The target is an orphan protein from Photobacterium, and the 97 residues considered here may be just one domain of it. The binding site spans several strands, their neighboring loops and a lysine-bearing helical segment.

Target sequence: MYIEHKHFKLPNNASEVDVFISPTGDIEVMIEGNQQVLKGDFHNLSFKKMNAGIDLIYKTRSKKSSWDIILTPQDAEMVTKMMNEADENYEIIMRDL

The binder is a nanobody (VHH) of 125 residues, numbered sequentially along the chain and not by an antibody scheme.

Starting design: EVQLVESGGGLVQPGGSLRLSCAASGFDFSEHSLSWVRQAPGKGLEWIGRIEDDGDTKYNPSLKSLVTISRDNSKNTLYLQMNSLRAEDTATYYCARLVGEPDDDDDGLANLVYWGQGTTVTVSS

Computed backbone of the complex, before any changes:
């Protein structure tokens, strides 16, 4: 069981970010230059199409644990692929038990 | 595309006042916290303050008496009012959008992901 990781250069004078996806359903986003990590359950993400790209929205009852990040459509597709692969890996592992 | 465009910089005399503007587009402005940050020549980034989606503000304690941050959600615009300007206030001033909510004990630069290109303020006699 392993964590998938991709580095993204966000457009338009935006910081660079690292996205980590685990088979347990966790997403973590690290912002370059900062040690804070945005965390969530990626089954609770919503995606909103915008002129500027795809807004990945993690909204909870707690404002402090809520966040969003706008990616290019290509990068949003990559994150979606990473999440789908993580879910598939979890299913394979649970079947083999 | 997410855009933040600062304006209102220029030359100002010591003791003067200046209001900077930041025009935002490409995201739902009213739903997000925004910050002002500055960088003096040859120095690192210095957080000035932030304003949350509900209008609450937090300031760098060393600048609190000199600055006021406000927002106009109907114009998608963030403002920085600066008063009693000094030579050491010469800097490039940036607006930036936070992603997520800031921690109470962070240094104010955390989670700033989308940045403007900056506007230069020169305070000179």
């Amino acid at each position: 069981m392993y964590i998938e990781h991709k580095h993204f250069k966000l457009p338009n004078n935006a910081s660079e970010v690292d996205v980590f996806i685990s088979p347990t359903g966790d997403i973590e986003v690290m912002i370059e230059g900062n040690q804070q990590v945005l965390k969530g359950d990626f089954h609770n993400l919503s995606f909103k199409k915008m002129n500027a790209g795809i807004d990945l929205i993690y909204k909870t009852r707690s404002k402090k644990s809520s966040w969003d990040i706008i990616l290019t459509p290509q990068d949003a597709e990559m994150v979606t692929k990473m999440m789908n692969e993580a879910d598939e890996n979890y299913e394979i592992i649970m079947r083999d038990l | 595309e997410v855009q933040l465009v600062e304006s209102g910089g220029g030359l100002v005399q010591p003791g003067g006042s200046l209001r900077l503007s930041c025009a935002a587009s490409g995201f739902d402005f009213s739903e997000h916290s925004l910050s002002w940050v500055r960088q003096a020549p040859g120095k690192g980034l210095e957080w000035i303050g932030r304003i949350e989606d509900d209008g609450d503000t937090k300031y760098n304690p060393s600048l609190k008496s000199l600055v006021t941050i406000s927002r106009d959600n109907s114009k998608n615009t963030l403002y920085l009012q600066m008063n009693s300007l000094r030579a050491e206030d010469t800097a490039t001033y940036y607006c930036a959008r936070l992603v997520g909510e800031p921690d109470d004990d962070d240094d104010g630069l955390a989670n700033l992901v989308y940045w403007g290109q900056g506007t230069t303020v020169t305070v000179s006699s």

In the starting design, the binder's CDR3 loop supplies most of the interface. It meets the target's hydrophobic Ile31 and Leu38, the loop from Leu10 to Ser15, and the charged Lys63, Lys64 and Asp68. All structures and binding outcomes here are computational predictions, and none has been measured. Each round makes a mutation in the working design, meaning the best binder so far, and is judged against it.

Round 1. The binder's Val113, in CDR3, rests against target Ile31 and hydrogen-bonds through its backbone to target Ser15. What does V113W do?

Result: Computed binding goes down, and the starting design stays. The variant cannot be placed reliably on the target, so its contacts are unknown. Tryptophan may be too bulky for the space valine occupies.

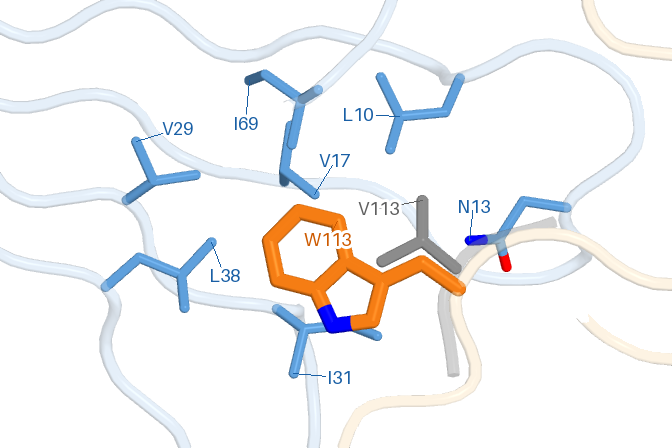
V113W is shown among target Leu10, Asn13, Ile31, Leu38 and their neighbors, with the old side chain in gray, the new one in orange and target residues in blue. Here and below, any dashes link polar atoms that lie close in one sampled model; a bond that most other predictions lack is treated as absent in the text.

Round 2. Glu101, in the binder's CDR3, lies against target Lys63 and Lys64. How does E101Y fare?

Result: It is predicted to boost binding and joins the working design. Tyr101 lies along target Lys64. The glutamate forms no salt bridge with either lysine despite its charge, so an aromatic ring may make better use of a lysine's long hydrocarbon stem.

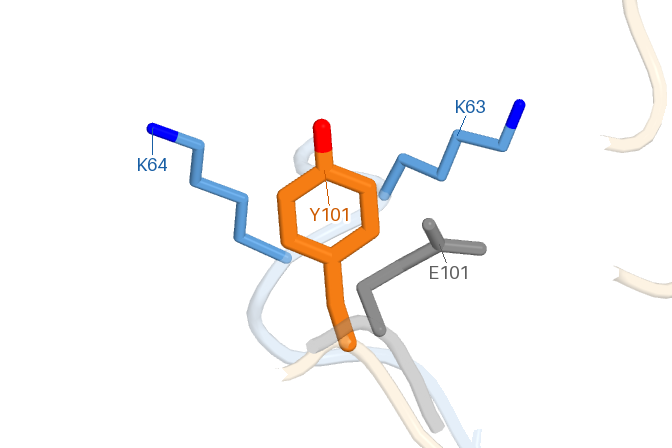
E101Y is shown beside target Lys63 and Lys64.

Round 3. In the working design, Val113 touches target Ile31 and pairs backbone to backbone with target Ser15. What follows from V113S?

Result: Computed binding falls sharply, and valine stays. No dependable bound arrangement emerges. Serine could in principle offer the same backbone hydrogen bond, which suggests that the loss comes from removing valine's hydrophobic surface.

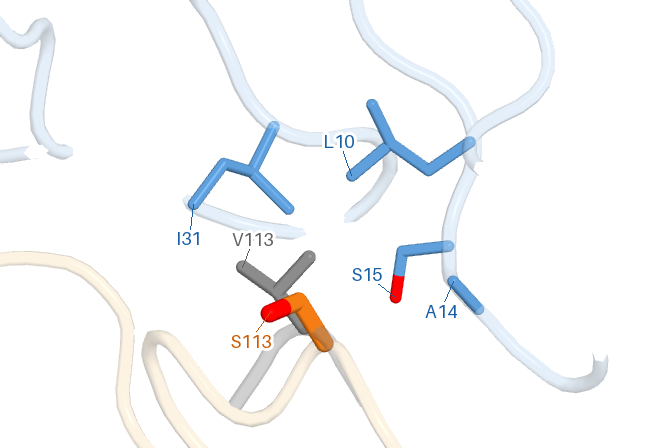
V113S appears with target Leu10, Ala14, Ser15 and Ile31.

Round 4. V113Y puts an aromatic ring in place of the same binder valine, next to target Ile31 and Ser15. Which way does binding move?

Result: The mutation is predicted to diminish binding greatly and is set aside. The modelled complex is too uncertain to give contacts, but tyrosine, like tryptophan, probably fits poorly where a compact side chain sits.

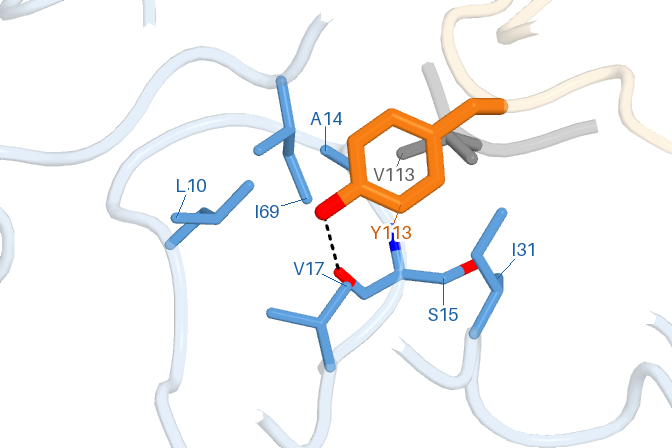
V113Y is drawn with target Leu10, Ala14, Ser15, Val17, Ile31 and Ile69.

Round 5. Phe27, in the binder's CDR1, only grazes target Met50 and Ile70. What is the effect of F27P?

Result: Computed binding drops steeply, with no trustworthy placement on the target, and phenylalanine is kept. Its light contacts do not explain so large a loss. The ring may support CDR1 from within, and proline, which restricts the backbone, may distort the loop.

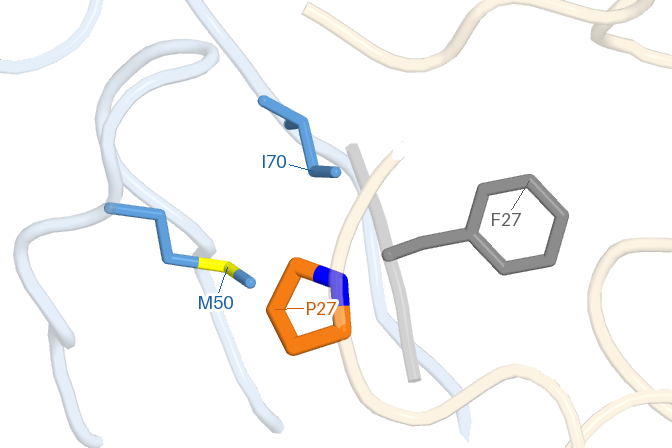
The F27P variant is laid onto the earlier design's pose, near target Met50 and Ile70.

Round 6. The binder's Tyr114, in CDR3, sits against target Leu10 and Ala14 and hydrogen-bonds to the backbone of target Ile70. What happens with Y114F, which keeps the ring and removes the hydroxyl?

Result: Predicted binding is much diminished, so tyrosine remains. How the variant would sit is unclear. Since only the hydroxyl differs, its hydrogen bond is likely an important anchor.

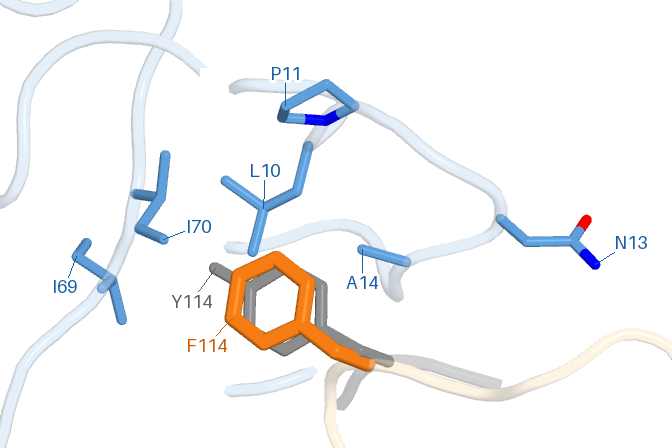
Y114F is shown with target Leu10, Pro11, Asn13, Ala14, Ile69 and Ile70.

Round 7. Leu109, in the binder's CDR3, has only glancing contact with target Asn34. How does L109P compare?

Result: Computed binding goes down, and leucine stays. The variant has no reliable modelled position, and the old contact explains little. Proline may restrict a backbone shape that CDR3 needs.

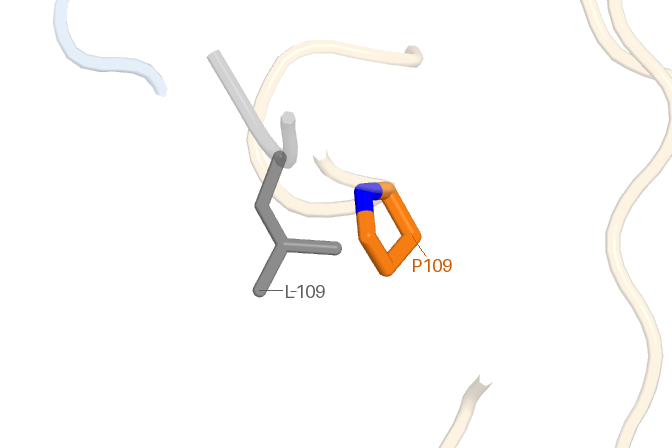
L109P is shown with no target residue close enough to be drawn.

Round 8. The binder's Asn111, in CDR3, hydrogen-bonds to target Gln36 and, through its backbone, to target Asn34. What comes of N111L?

Result: Computed binding goes up by a large margin, and the working design now carries E101Y+N111L. Leu111 only brushes target Ile31 and Leu38, but contacts appear elsewhere in CDR3. Binder Val99 pairs its backbone with that of target Asp68, binder Tyr101 reaches target Ser66, and the backbone of binder Ala110 bonds to target Asn34. A nonpolar residue beside this hydrophobic patch may let the whole loop settle better.

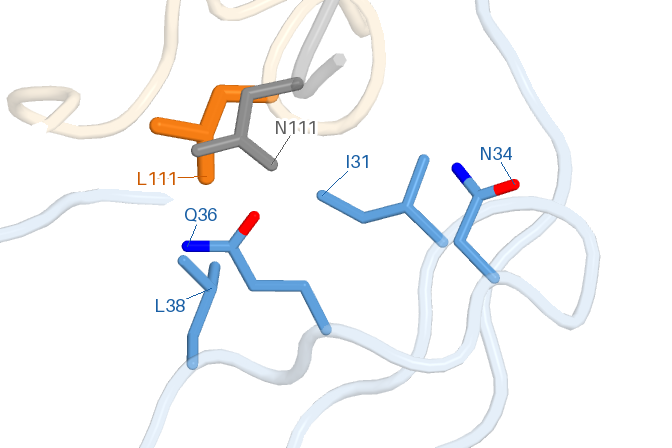
N111L appears with target Ile31, Asn34, Gln36 and Leu38.

Round 9. Ala110, in the binder's CDR3, both touches target Asn34 and bonds to it through the backbone. What does A110L bring?

Result: It is predicted to diminish binding and is not kept. Leu110 contacts target Asn34 and Gln36, but the hydrogen bond is gone. Extra hydrocarbon against these polar side chains seems a poor exchange for that bond.

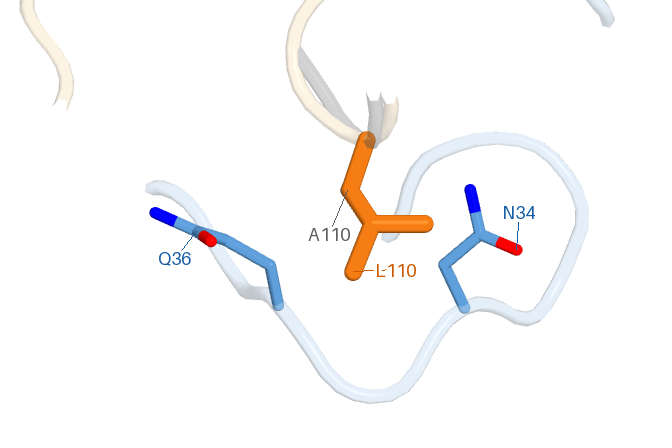
A110L is drawn beside target Asn34 and Gln36.

Round 10. Pro102, in the binder's CDR3, makes a backbone hydrogen bond to target Lys64. How does the design respond to P102E?

Result: Computed binding goes far down, and proline stays. Glu102 finds no lasting partner on the target. Binder Tyr101 loses target Ser66 and binder Ala110 loses target Asn34, although binder Ala110 and Leu111 now touch target Gln36 and binder His32 meets target Asp68. One possibility is that another negative charge, just ahead of the binder's run of aspartates at 103 to 107, unsettles the loop.

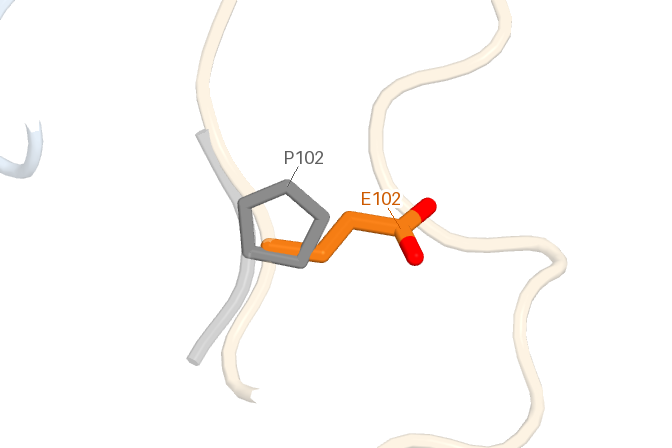
P102E is shown with no target residue near enough to appear.

Round 11. P102N replaces the same binder proline, bonded to target Lys64, with a neutral amide. What is the outcome?

Result: Computed binding is about the same, and the working design is unchanged. Asn102 also lacks a stable target contact, and the same contacts with target Ser66 and Asn34 disappear. Those losses alone therefore cannot explain the glutamate result, which makes its charge a more plausible cause than the removal of proline.

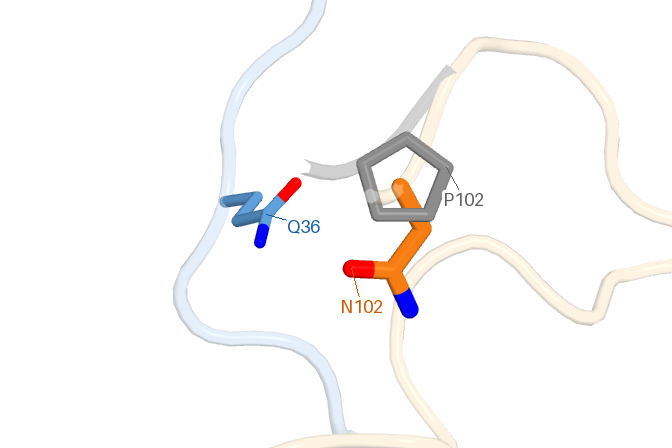
P102N appears near target Gln36.

Round 12. Binder Tyr114 still lies against target Leu10 and Ala14 and bonds to the backbone of target Ile70. What does Y114K do?

Result: It is predicted to diminish binding severely, and tyrosine is retained. No credible bound structure is obtained. Lysine can donate hydrogen bonds, but its flexible, charged chain probably cannot replace a rigid ring that covers nonpolar residues while aiming a hydroxyl at the target backbone.

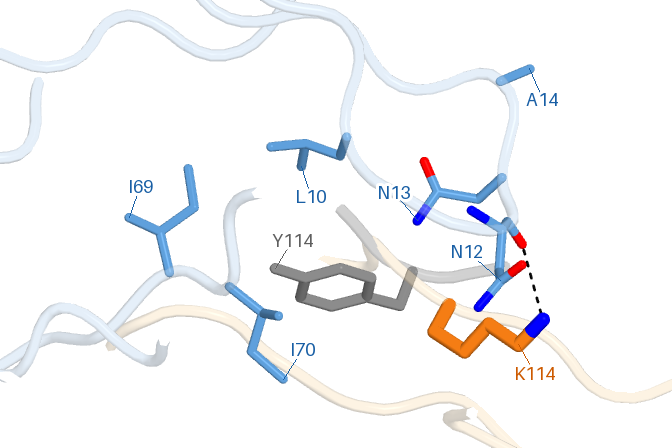
Y114K is shown with target Leu10, Asn12, Asn13, Ala14, Ile69 and Ile70.

Round 13. Binder Tyr101 now contacts target Lys63, Lys64 and Ser66. How does the larger ring of Y101W fare?

Result: Predicted binding holds roughly level, so tyrosine stays. Trp101 keeps both target lysines and loses Ser66, while binder Leu111 gains contact with target Gln36. Either aromatic face appears to suit the lysines, with no evident reward for extra size.

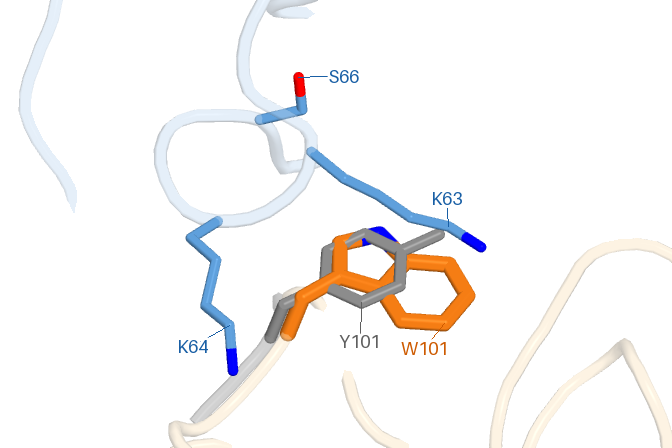
Y101W is drawn with target Lys63, Lys64 and Ser66.

Round 14. With Leu111 now in the binder, Val113 touches target Ile31 and holds target Ser15 through backbone hydrogen bonds. What does V113S do in this setting?

Result: Computed binding again falls sharply, and valine stays. Ser113 merely skims target Leu10 and Ser15, without the Ile31 contact or the backbone bonds. The binder also loses a hydrogen bond to target Asn12 and contacts with target Leu38 and Ser66, while gaining others at target Gln36 and Asp68. This suggests that valine's side chain helps hold the surrounding backbone in position.

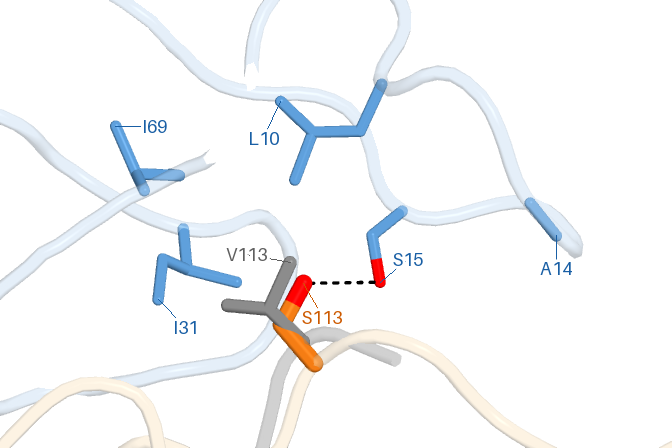
V113S appears with target Leu10, Ala14, Ser15, Ile31 and Ile69.

Round 15. His32, in the binder's CDR1, is only marginally in contact with target Asp68. What is the effect of H32K?

Result: Computed binding hardly changes, and histidine is kept. Lys32 forms a salt bridge with target Asp68. Meanwhile binder Ala110 gains contact with target Gln36 but loses its bond to target Asn34, and binder Glu1 no longer rests against target Asn12. These shifts, or the cost of stripping water from the charges, may cancel the bridge's benefit.

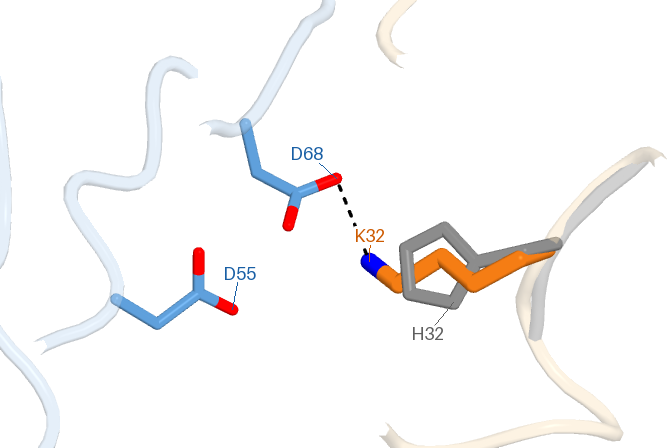
H32K is shown with target Asp55 and Asp68.

Round 16. V113D swaps the binder valine beside target Ile31 and Ser15 for an acid of similar size. Which way does binding go?

Result: A large drop in binding is predicted, and the mutation is discarded. Asp113 keeps the backbone pairing with target Ser15 but loses its other bond to that residue and its contact with target Ile31. Binder Val99 picks up target Ile31, among other shifts, without rescuing the design. Placing a charge in these nonpolar surroundings is probably costly.

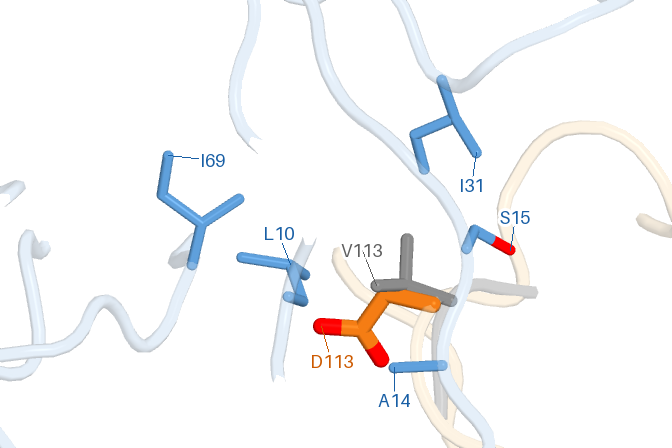
V113D is drawn with target Leu10, Ala14, Ser15, Ile31 and Ile69.

Round 17. Binder Val113 has the same contacts with target Ile31 and Ser15. How does V113Y fare alongside E101Y+N111L?

Result: Computed binding goes down steeply, so valine remains. Tyr113 touches target Leu10, Ser15 and Ile31 and bonds to the Ser15 backbone, but the bonds made by its own backbone vanish. Binder Glu1, Val2 and Tyr101 lose interactions with target Asn12, Ile70 and Ser66, respectively, though new backbone bonds reach target Asn34 and Gln36. The ring seems to find room only by displacing the binder.

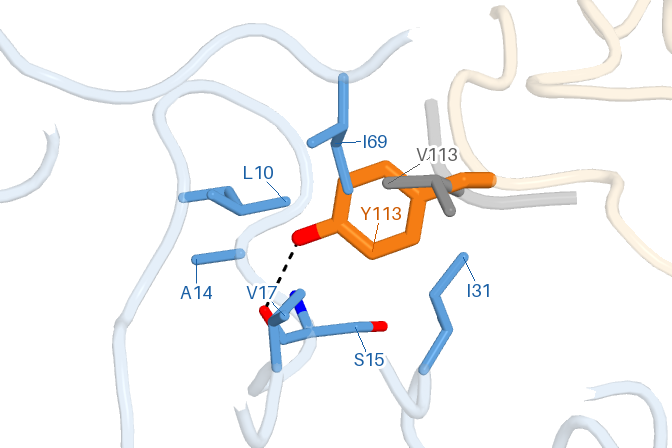
V113Y appears among target Leu10, Ala14, Ser15, Val17, Ile31 and Ile69.

Round 18. Gly26, in the binder's CDR1, lightly brushes target Met50, Ala52 and Ile70. What happens when G26V adds a side chain?

Result: The mutation is predicted to diminish binding greatly, and glycine stays. Val26 presses against target Ala52, and gains elsewhere include a salt bridge from binder Glu31 to target Lys59. However, binder Leu112 and Val113 lose backbone bonds to target Ser15, and binder Glu1 loses its bond to target Asn12. Glycine may allow a close approach or a backbone turn that valine cannot.

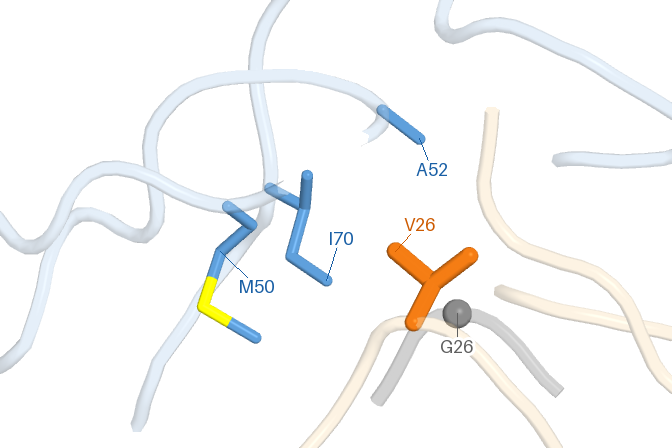
G26V is shown with target Met50, Ala52 and Ile70.

Round 19. Ser33, in the binder's CDR1, has no consistent contact with the target. What does S33Y do?

Result: Computed binding goes up, and the mutation enters the working design. Tyr33 lies against target Lys63, and the neighboring binder His32 settles onto target Asp68. The longer aromatic side chain probably spans a gap that serine leaves open.

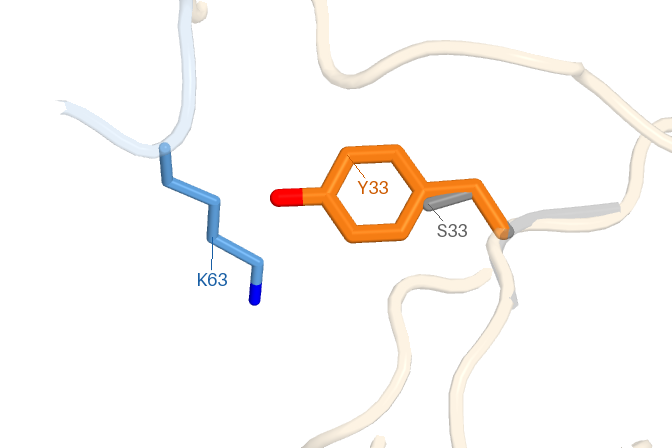
S33Y is drawn beside target Lys63.

The best design overall carries S33Y+E101Y+N111L. It is predicted to bind far better than the starting design, and its interface is modelled with confidence.

Final design: EVQLVESGGGLVQPGGSLRLSCAASGFDFSEHYLSWVRQAPGKGLEWIGRIEDDGDTKYNPSLKSLVTISRDNSKNTLYLQMNSLRAEDTATYYCARLVGYPDDDDDGLALLVYWGQGTTVTVSS

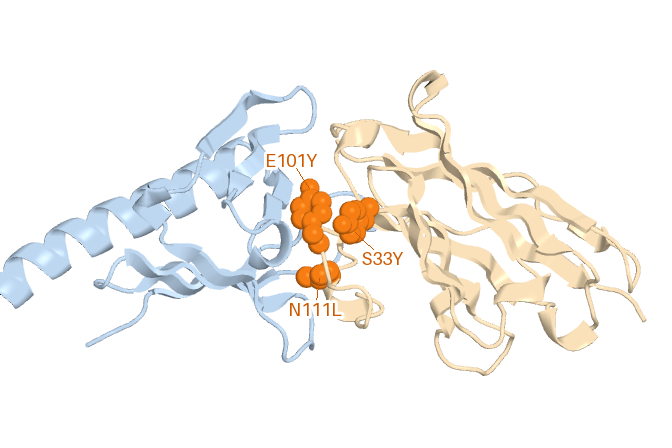
The whole final complex is shown with the target in pale blue, the binder in pale orange and the side chains that differ from the start as orange spheres.

For this target, the predictions favor a binder anchored by the end of CDR3. Binder position 113 does best with compact, hydrophobic valine, which meets target Ile31 while its backbone pairs with target Ser15. Position 114 favors tyrosine, with the ring against target Leu10 and Ala14 and the hydroxyl bonded to the backbone of target Ile70. At position 111, leucine is strongly preferred to asparagine, apparently more for how the loop sits than for its own contacts.

Near target Lys63 and Lys64, the predictions favor aromatic side chains: tyrosine at binder position 33, and tyrosine or tryptophan at 101. The final model also has salt bridges from binder Asp28, Asp53, Arg97 and Asp103 to target Lys48, Lys63, Asp68 and Lys64, respectively, though no round tests their worth. Adding another bridge to target Asp68 from binder position 32 brings no computed gain.

The predictions argue against bulky, small polar or acidic residues at binder position 113, the loss of tyrosine at 114, glutamate at 102 and leucine at 110. They also favor keeping binder Gly26, Phe27 and Leu109. These residues scarcely meet the target, yet valine at 26 or proline at 27 or 109 is expected to diminish binding.